Designing a minibinder against PtsN

The target was the putative PTS IIA-like nitrogen-regulatory protein PtsN from Methylocella silvestris.

Target sequence: MTPEQIIGRDGVLLIEKTADKHALLATLAHRLAERAGCDEPALLAAVLKREALGSTGIGDGVAIPHARLANVKNPVGVLAILSRPVDFQAIDDKPVDVAVLLALPETGAGAALEALSCLSRRLRQSGLRADLRRAVSSGAAYEILCADRKP

Starting binder sequence: SETIAQAAAKTGDVGLVFLRLAEAMQSPEFVGDHNRLVRLFRAAERAGSRRRLDRVRRAVIRLIAKVERANQ

The predicted pose of the binder on its target:
Amino acid sequence: MTPEQIIGRDGVLLIEKTADKHALLATLAHRLAERAGCDEPALLAAVLKREALGSTGIGDGVAIPHARLANVKNPVGVLAILSRPVDFQAIDDKPVDVAVLLALPETGAGAALEALSCLSRRLRQSGLRADLRRAVSSGAAYEILCADRKP
Amino acid sequence: SETIAQAAAKTGDVGLVFLRLAEAMQSPEFVGDHNRLVRLFRAAERAGSRRRLDRVRRAVIRLIAKVERANQ
Repeated sequence: MTPEQIIGRDGVLLIEKTADKHALLATLAHRLAERAGCDEPALLAAVLKREALGSTGIGDGVAIPHARLANVKNPVGVLAILSRPVDFQAIDDKPVDVAVLLALPETGAGAALEALSCLSRRLRQSGLRADLRRAVSSGAAYEILCADRKP
Repeated sequence: SETIAQAAAKTGDVGLVFLRLAEAMQSPEFVGDHNRLVRLFRAAERAGSRRRLDRVRRAVIRLIAKVERANQ
């Protein structure tokens, strides 16, 4: 499983600003529901419920909000890069400017593990987030996400 | 099959370990434990203490295992 199998070219958003964490999650849920063909209110409710158990802001400006949904057969996600970071109650208290919202199948624990591992590993690679933050278009950001960084 | 705790034990990155905890949590039962570990993480970071960060990392992995057992 690769980041590009989870996040399609139409799954990358450059966002100038958002009012708060909830507004960011609502924006991501809207785009993800379109891509996944799932019910947007159900997706947003599931994400908010999961987030209430503890923030998915994992540090260094990165968050990976996620939820399991009944009609999702394969992991699918959307990537947002924000010009103005938003408070996300991240573990290091830093605001978030790179976020991936991920819809996961309810069954198949291995698929959820693999998707979260794949995305977290990619986003933690040296220099990737800096390159994403400098992207001038969603297409450029997608190419950066998909670029092979191994020799 | 690999558990979430086993996957978390493979990394030294505390952020990724907290992501694994987020993956495992299904109920409010462990919210207090999660919040306590976040506070310990922030204190360890402010102190610049790699030993305390490692203790937090291991404590989060233990909590993941506890959460997984409760989910069964």

All structures, and all judgments of whether a change helped binding, were computed rather than measured.

1. The first candidate put isoleucine in place of the binder's Leu19, a second-helix residue that rested on the target's Ile58, Ile64 and Leu116. On the prediction, I'd call this a heavy loser for binding. Isoleucine kept Ile58 and Leu116 but lost Ile64. It is just as hydrophobic as leucine but branches nearer the backbone, so the patch probably cared about shape.

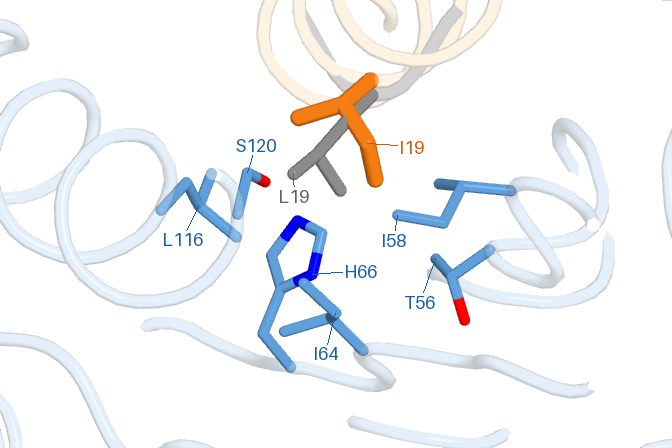
Isoleucine in place of Leu19 near target Ile58, Ile64 and Leu116, with the old side chain gray, the new one orange and target residues blue. Dashes in these pictures mark polar contacts in a single prediction; some don't hold up in repeat predictions, and the text doesn't count them.

2. Next came leucine in place of Phe18, which lay against target Ile91, and lysine in place of Glu23, which touched target Leu113 and Leu116 and hydrogen-bonded to the Leu113 backbone. Against the parent sequence, the best design so far, predicted binding was far weaker. No reliable pose emerged, and the blame could not be divided between the replacements.

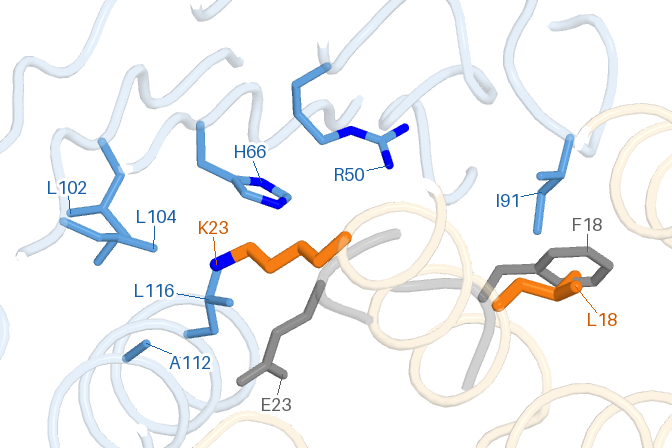
Leucine in place of Phe18 and lysine in place of Glu23, overlaid on the parent pose near target His66, Ile91 and Leu116.

3. This candidate had tryptophan in place of Phe18, the partner of target Ile91, and phenylalanine in place of Arg20, which contacted target Leu113 and hydrogen-bonded to its backbone and to Ser117. The model expected binding to hold, and the parent stayed. Tryptophan still covered Ile91, phenylalanine lay on Leu113, and binder Leu16 picked up Ser117. Arginine's hydrogen bonds seemed dispensable, although opposing effects could have cancelled.

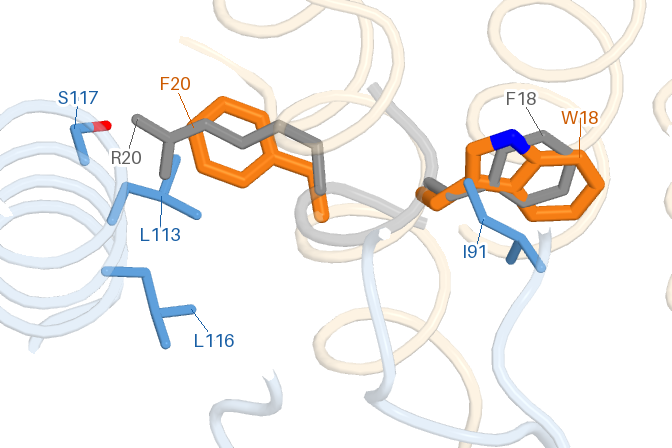
Tryptophan in place of Phe18 and phenylalanine in place of Arg20, with target Ile91, Leu113, Leu116 and Ser117.

4. Serine went in place of Gly15, a second-helix residue that only grazed target Ile58, Ile91 and Arg124. The binder ended up binding much worse in the prediction. Serine pressed on Ile58 and hydrogen-bonded to its backbone, which looked like a gain on paper. My guess was that the helix sat too close to the target here to accommodate a side chain comfortably.

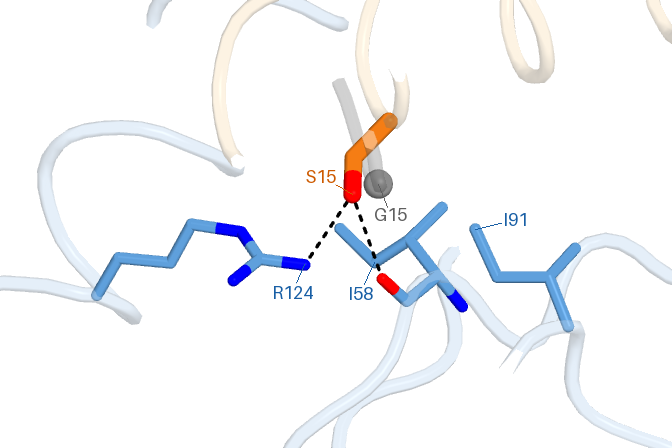
Serine in place of Gly15, with target Ile58, Ile91 and Arg124.

5. Tryptophan was tried in place of Glu2, near the binder's amino terminus, where it just brushed target Leu113. I'd call this a predicted loser. The ring found no lasting partner, while binder Asp13 gained packing against target Arg124. These contacts did not explain the decline.

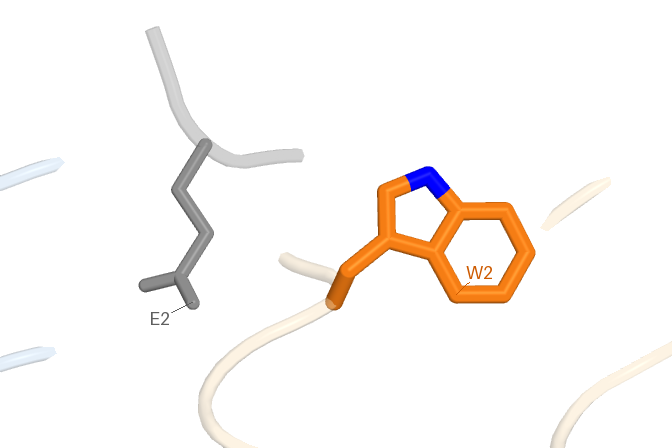
Tryptophan in place of Glu2, with the old binder overlaid on the new pose and no target residue near enough to draw.

6. Glycine in place of Phe18, which sat on target Ile91, was combined with leucine in place of Ala22, whose backbone hydrogen-bonded to target Arg50. Computed binding was far weaker than the parent's, and the binder could not be placed with confidence. Removing the ring and putting a flexible glycine in a helix could have done it, as could crowding at position 22.

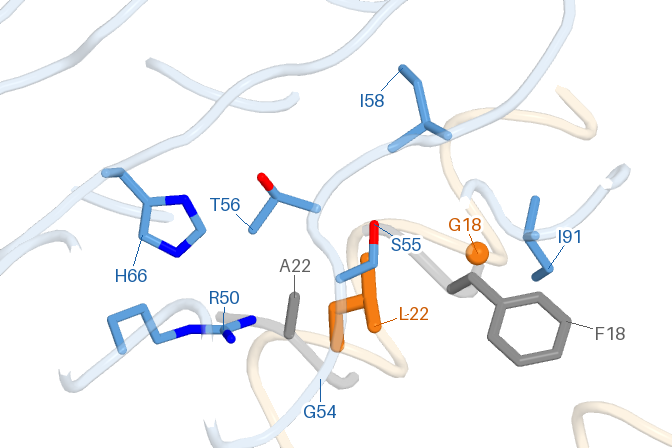
Glycine in place of Phe18 and leucine in place of Ala22, with target Arg50, Thr56, Ile58 and Ile91.

7. The next pair was phenylalanine in place of Ser27, a loop residue skimming target Leu53, and lysine in place of Phe41, which leaned from the third helix onto target Ile91 and Asp92. The model expected binding to fall steeply and offered no dependable pose. I suspected the loss of the ring over Ile91, but the loop replacement could not be excluded.

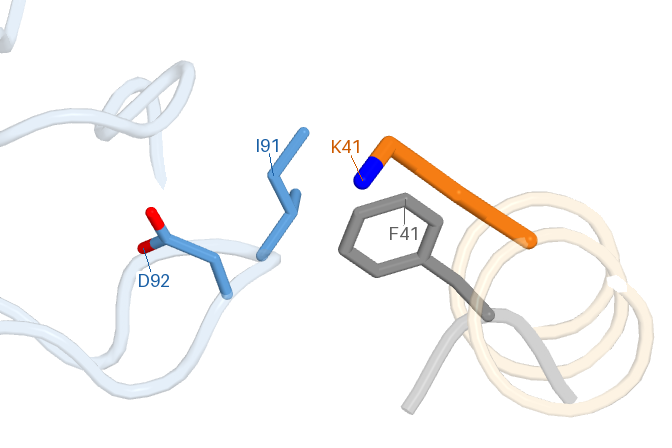
Lysine in place of Phe41, with target Ile91 and Asp92.

8. Threonine was put in place of Leu19, the residue spanning target Ile58, Ile64 and Leu116. Here the binder came out with much poorer predicted binding. Only the Ile58 contact survived, and binder Glu45 no longer sat close to target Asp92. Threonine branches early like isoleucine and is shorter and more polar, so it probably left the hydrophobic patch underfilled.

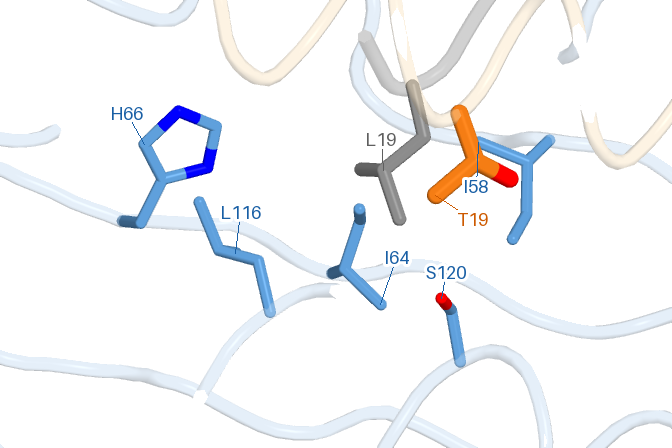
Threonine in place of Leu19, with target Ile58, Ile64 and Leu116.

9. This candidate carried tyrosine in place of Glu23, which lay on target Leu113 and Leu116 and hydrogen-bonded to the Leu113 backbone. I'd call it a predicted winner, and it became the parent sequence. Tyrosine kept both leucines, reached target Arg68, Leu104, Ala109 and Ala112, and made a backbone hydrogen bond with Arg68. Binder Gln26 also met Arg68 and Arg42 settled against target Ile91, while Arg20 came off Leu113. An aromatic ring presumably suited this broad, mostly nonpolar surface better than a carboxylate.

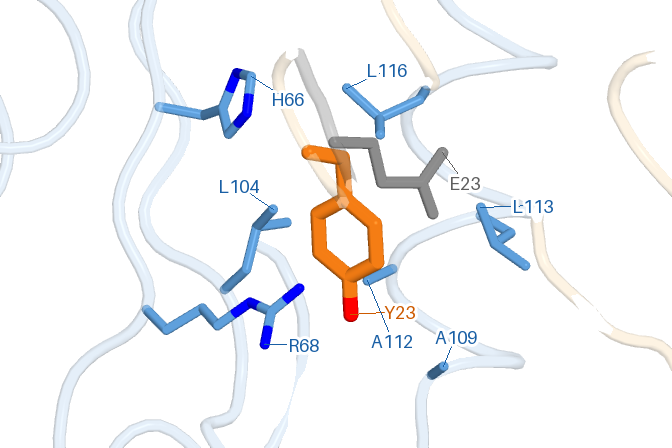
Tyrosine in place of Glu23, with target Arg68, Leu104, Ala109, Ala112, Leu113 and Leu116.

10. With Tyr23 retained, tyrosine went in place of Ile4, a first-helix contact for target Leu113, and asparagine in place of Phe18, the ring on target Ile91. Beside the new parent, this was far weaker in the calculation and had no trustworthy pose. Every candidate with a nonaromatic residue at 18 had fared badly, though each carried a second replacement.

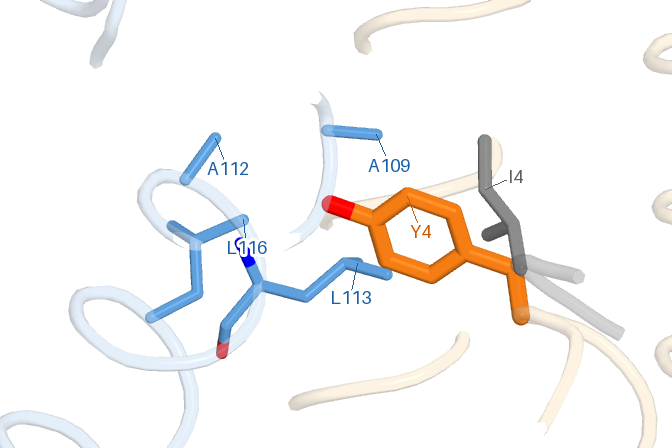
Tyrosine in place of Ile4, overlaid on the parent pose near target Ala109, Ala112, Leu113 and Leu116.

11. Phenylalanine was tried in place of Leu16, which touched target Ser120 from the second helix. The model expected binding to stay level, so leucine remained. The ring reached Arg121 and Arg124 as well as Ser120, but more nonpolar bulk apparently earned little on this polar, positively charged stretch of the target.

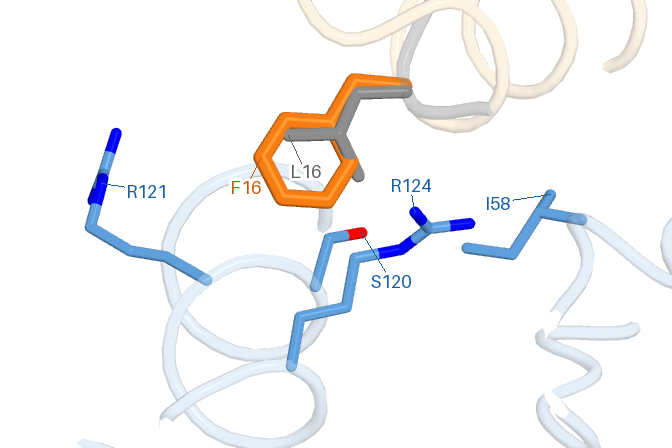
Phenylalanine in place of Leu16, with target Ser120, Arg121 and Arg124.

12. Phenylalanine in place of Ile4, which rested on target Leu113, came with arginine in place of Tyr23, which covered the target surface from Arg68 to Leu116. The binder ended up with far worse modelled binding. Phe4 made no stable contact, and Arg23 kept only Leu113 while bringing a positive charge close to target Arg68. Lost packing and repulsion were both plausible, though neither replacement was tested alone.

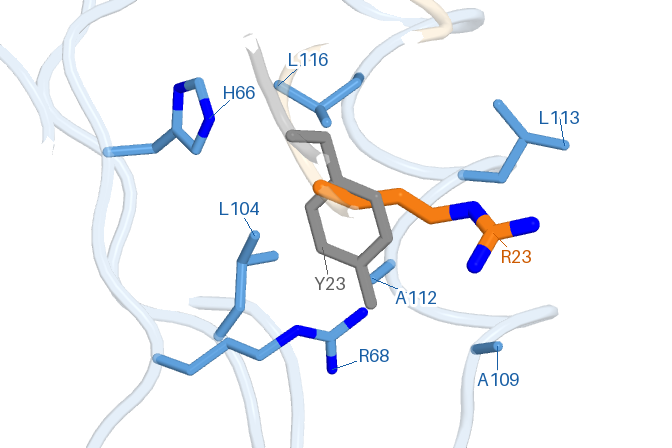
Arginine in place of Tyr23, with target Arg68, Leu104, Leu113 and Leu116.

13. Lysine went in place of both Leu19, on target Ile58, Ile64 and Leu116, and Arg42, which touched target Ile91 and Asp93 and hydrogen-bonded to the backbone of Ala90 and Ile91. I'd call the pair a heavy predicted loser, with no convincing pose. Burying a charge at 19 was probably costly, and lysine at 42 could hardly reproduce arginine's spread of hydrogen-bond donors, but their shares were unknown.

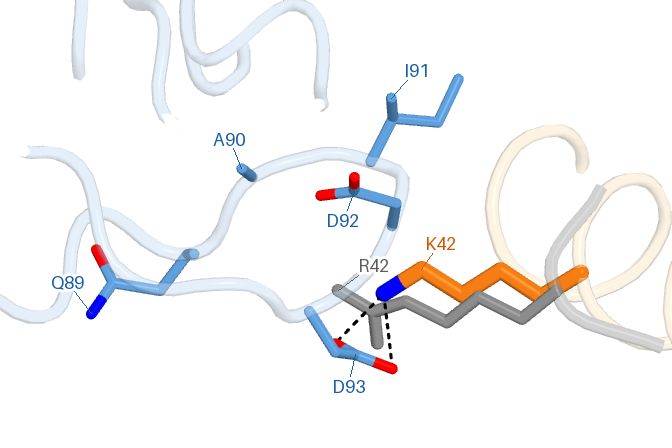
Lysine in place of Arg42, with target Ala90, Ile91, Asp92 and Asp93.

14. This candidate had glutamate in place of Leu16, which touched target Ser120, and leucine in place of Arg20, which hydrogen-bonded to target Ser117. It was predicted to bind more strongly than the parent, and both replacements were carried forward. Glu16 lay against Ser117 and Ser120, took over the Ser117 hydrogen bond and formed a salt bridge with target Arg121. Leu20 met target Leu116, and binder Tyr23 added target His66. The pair seemed to match each side chain to its surroundings, acid beside arginine and leucine beside leucine, though neither could be credited alone.

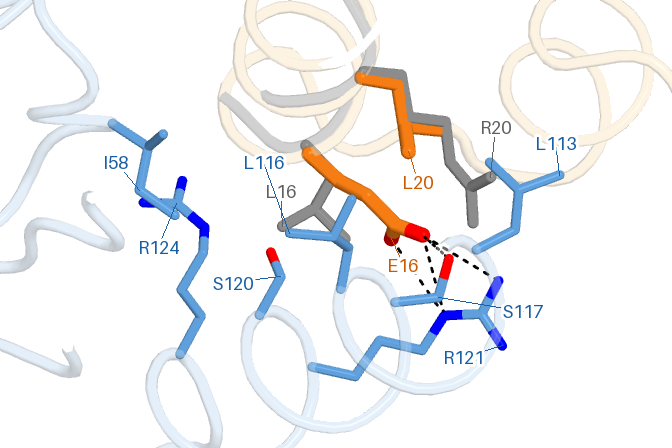
Glutamate in place of Leu16 and leucine in place of Arg20, with target Leu116, Ser117, Ser120 and Arg121.

15. Valine in place of Glu2, which grazed target Leu113, was paired with tyrosine in place of Leu19, seated on target Ile58, Ile64 and Leu116. The model expected binding to drop sharply. Valine still only grazed Leu113. Tyrosine kept all three partners, added target Thr56 and His66, and hydrogen-bonded to His66 and the Ile64 backbone. However, binder Glu16 lost target Ser120 and Arg42 lost its packing on target Ile91. The larger ring may have disturbed the surrounding fit, although valine could also have contributed.

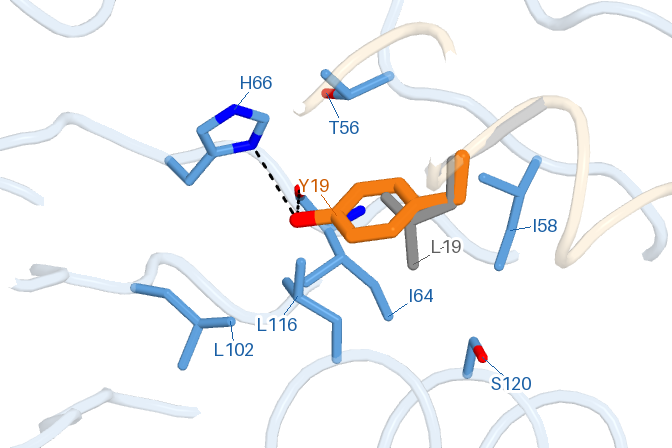
Tyrosine in place of Leu19, with target Thr56, Ile58, Ile64, His66 and Leu116.

16. Lysine was put in place of Glu45, a third-helix residue whose negative charge sat near target Asp92. The binder was predicted to bind about as well as before, so glutamate stayed. Lysine landed near target Lys94, apparently trading one like-charge neighbor for another.

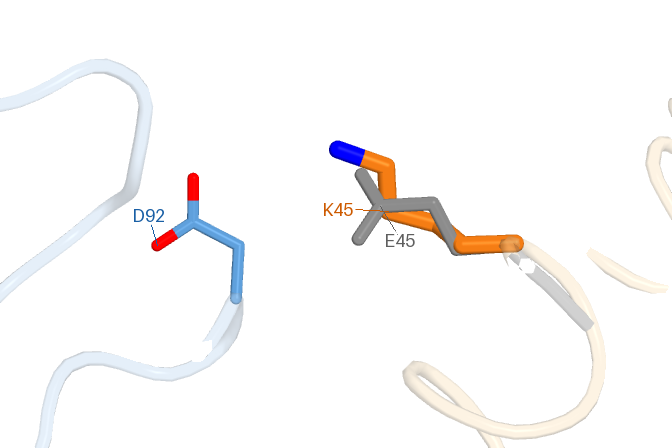
Lysine in place of Glu45, with target Asp92.

17. Arginine went in place of Phe41, which lay on target Ile91 and Asp92. I'd call this a predicted loser by a wide margin. Arginine hydrogen-bonded to the backbone of target Gln89, and the binder shifted. Its Leu19 gained target Thr56, but Val31, His34 and Val38 came away from target Leu53, Gly54 and Ile91, respectively. Together with the earlier lysine candidate, this suggested that the ring helped seat the whole third helix.

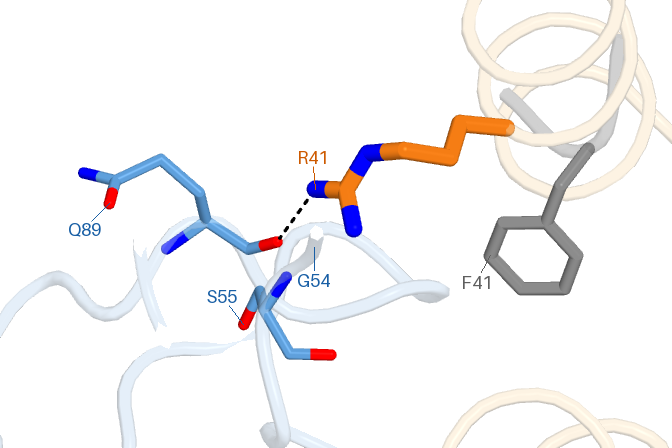
Arginine in place of Phe41, with the old binder overlaid on the new pose near target Gly54, Ser55 and Gln89.

The best design was candidate 14, which differed from the start by Glu16, Leu20 and Tyr23. Its predicted binding was far better than the starting binder's, and its interface was modelled with confidence.

Final binder sequence: SETIAQAAAKTGDVGEVFLLLAYAMQSPEFVGDHNRLVRLFRAAERAGSRRRLDRVRRAVIRLIAKVERANQ

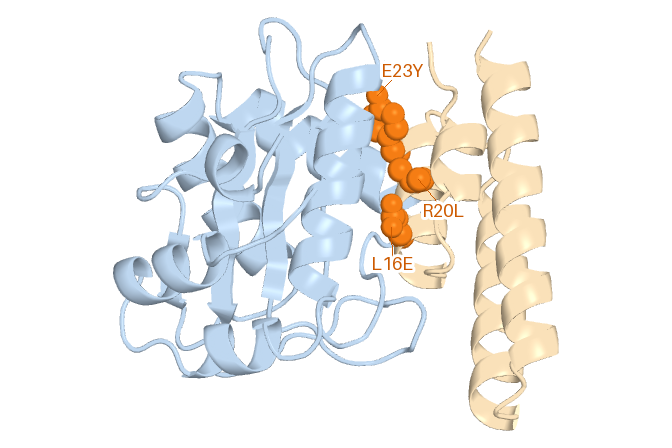
The whole final complex, with the target pale blue, the binder pale orange and side chains that differ from the start as orange spheres.

The predictions favored a closely fitted hydrophobic center on the binder's second helix: glycine at 15, leucine at 19 against target Ile58, Ile64 and Leu116, and tyrosine at 23 across the surface between target Arg68 and Leu116. Target Ile91 was best served by phenylalanine at binder position 41 and, less certainly, an aromatic ring at 18. Binder Arg42 held the neighboring target backbone, though its importance was never isolated. On the target's polar flank, the predictions favored glutamate at 16, facing Ser117 and Arg121, together with leucine at 20, while binder Asp13 kept its salt bridge to target Arg124.

They argued against reshaping Leu19, adding even a serine side chain at 15, putting tryptophan at 2, or placing a positive charge at 41 and probably at 19 or 23. Extra bulk at 16 and a charge reversal at 45 bought nothing, and new hydrogen bonds did not rescue a side chain that seemed to fit poorly.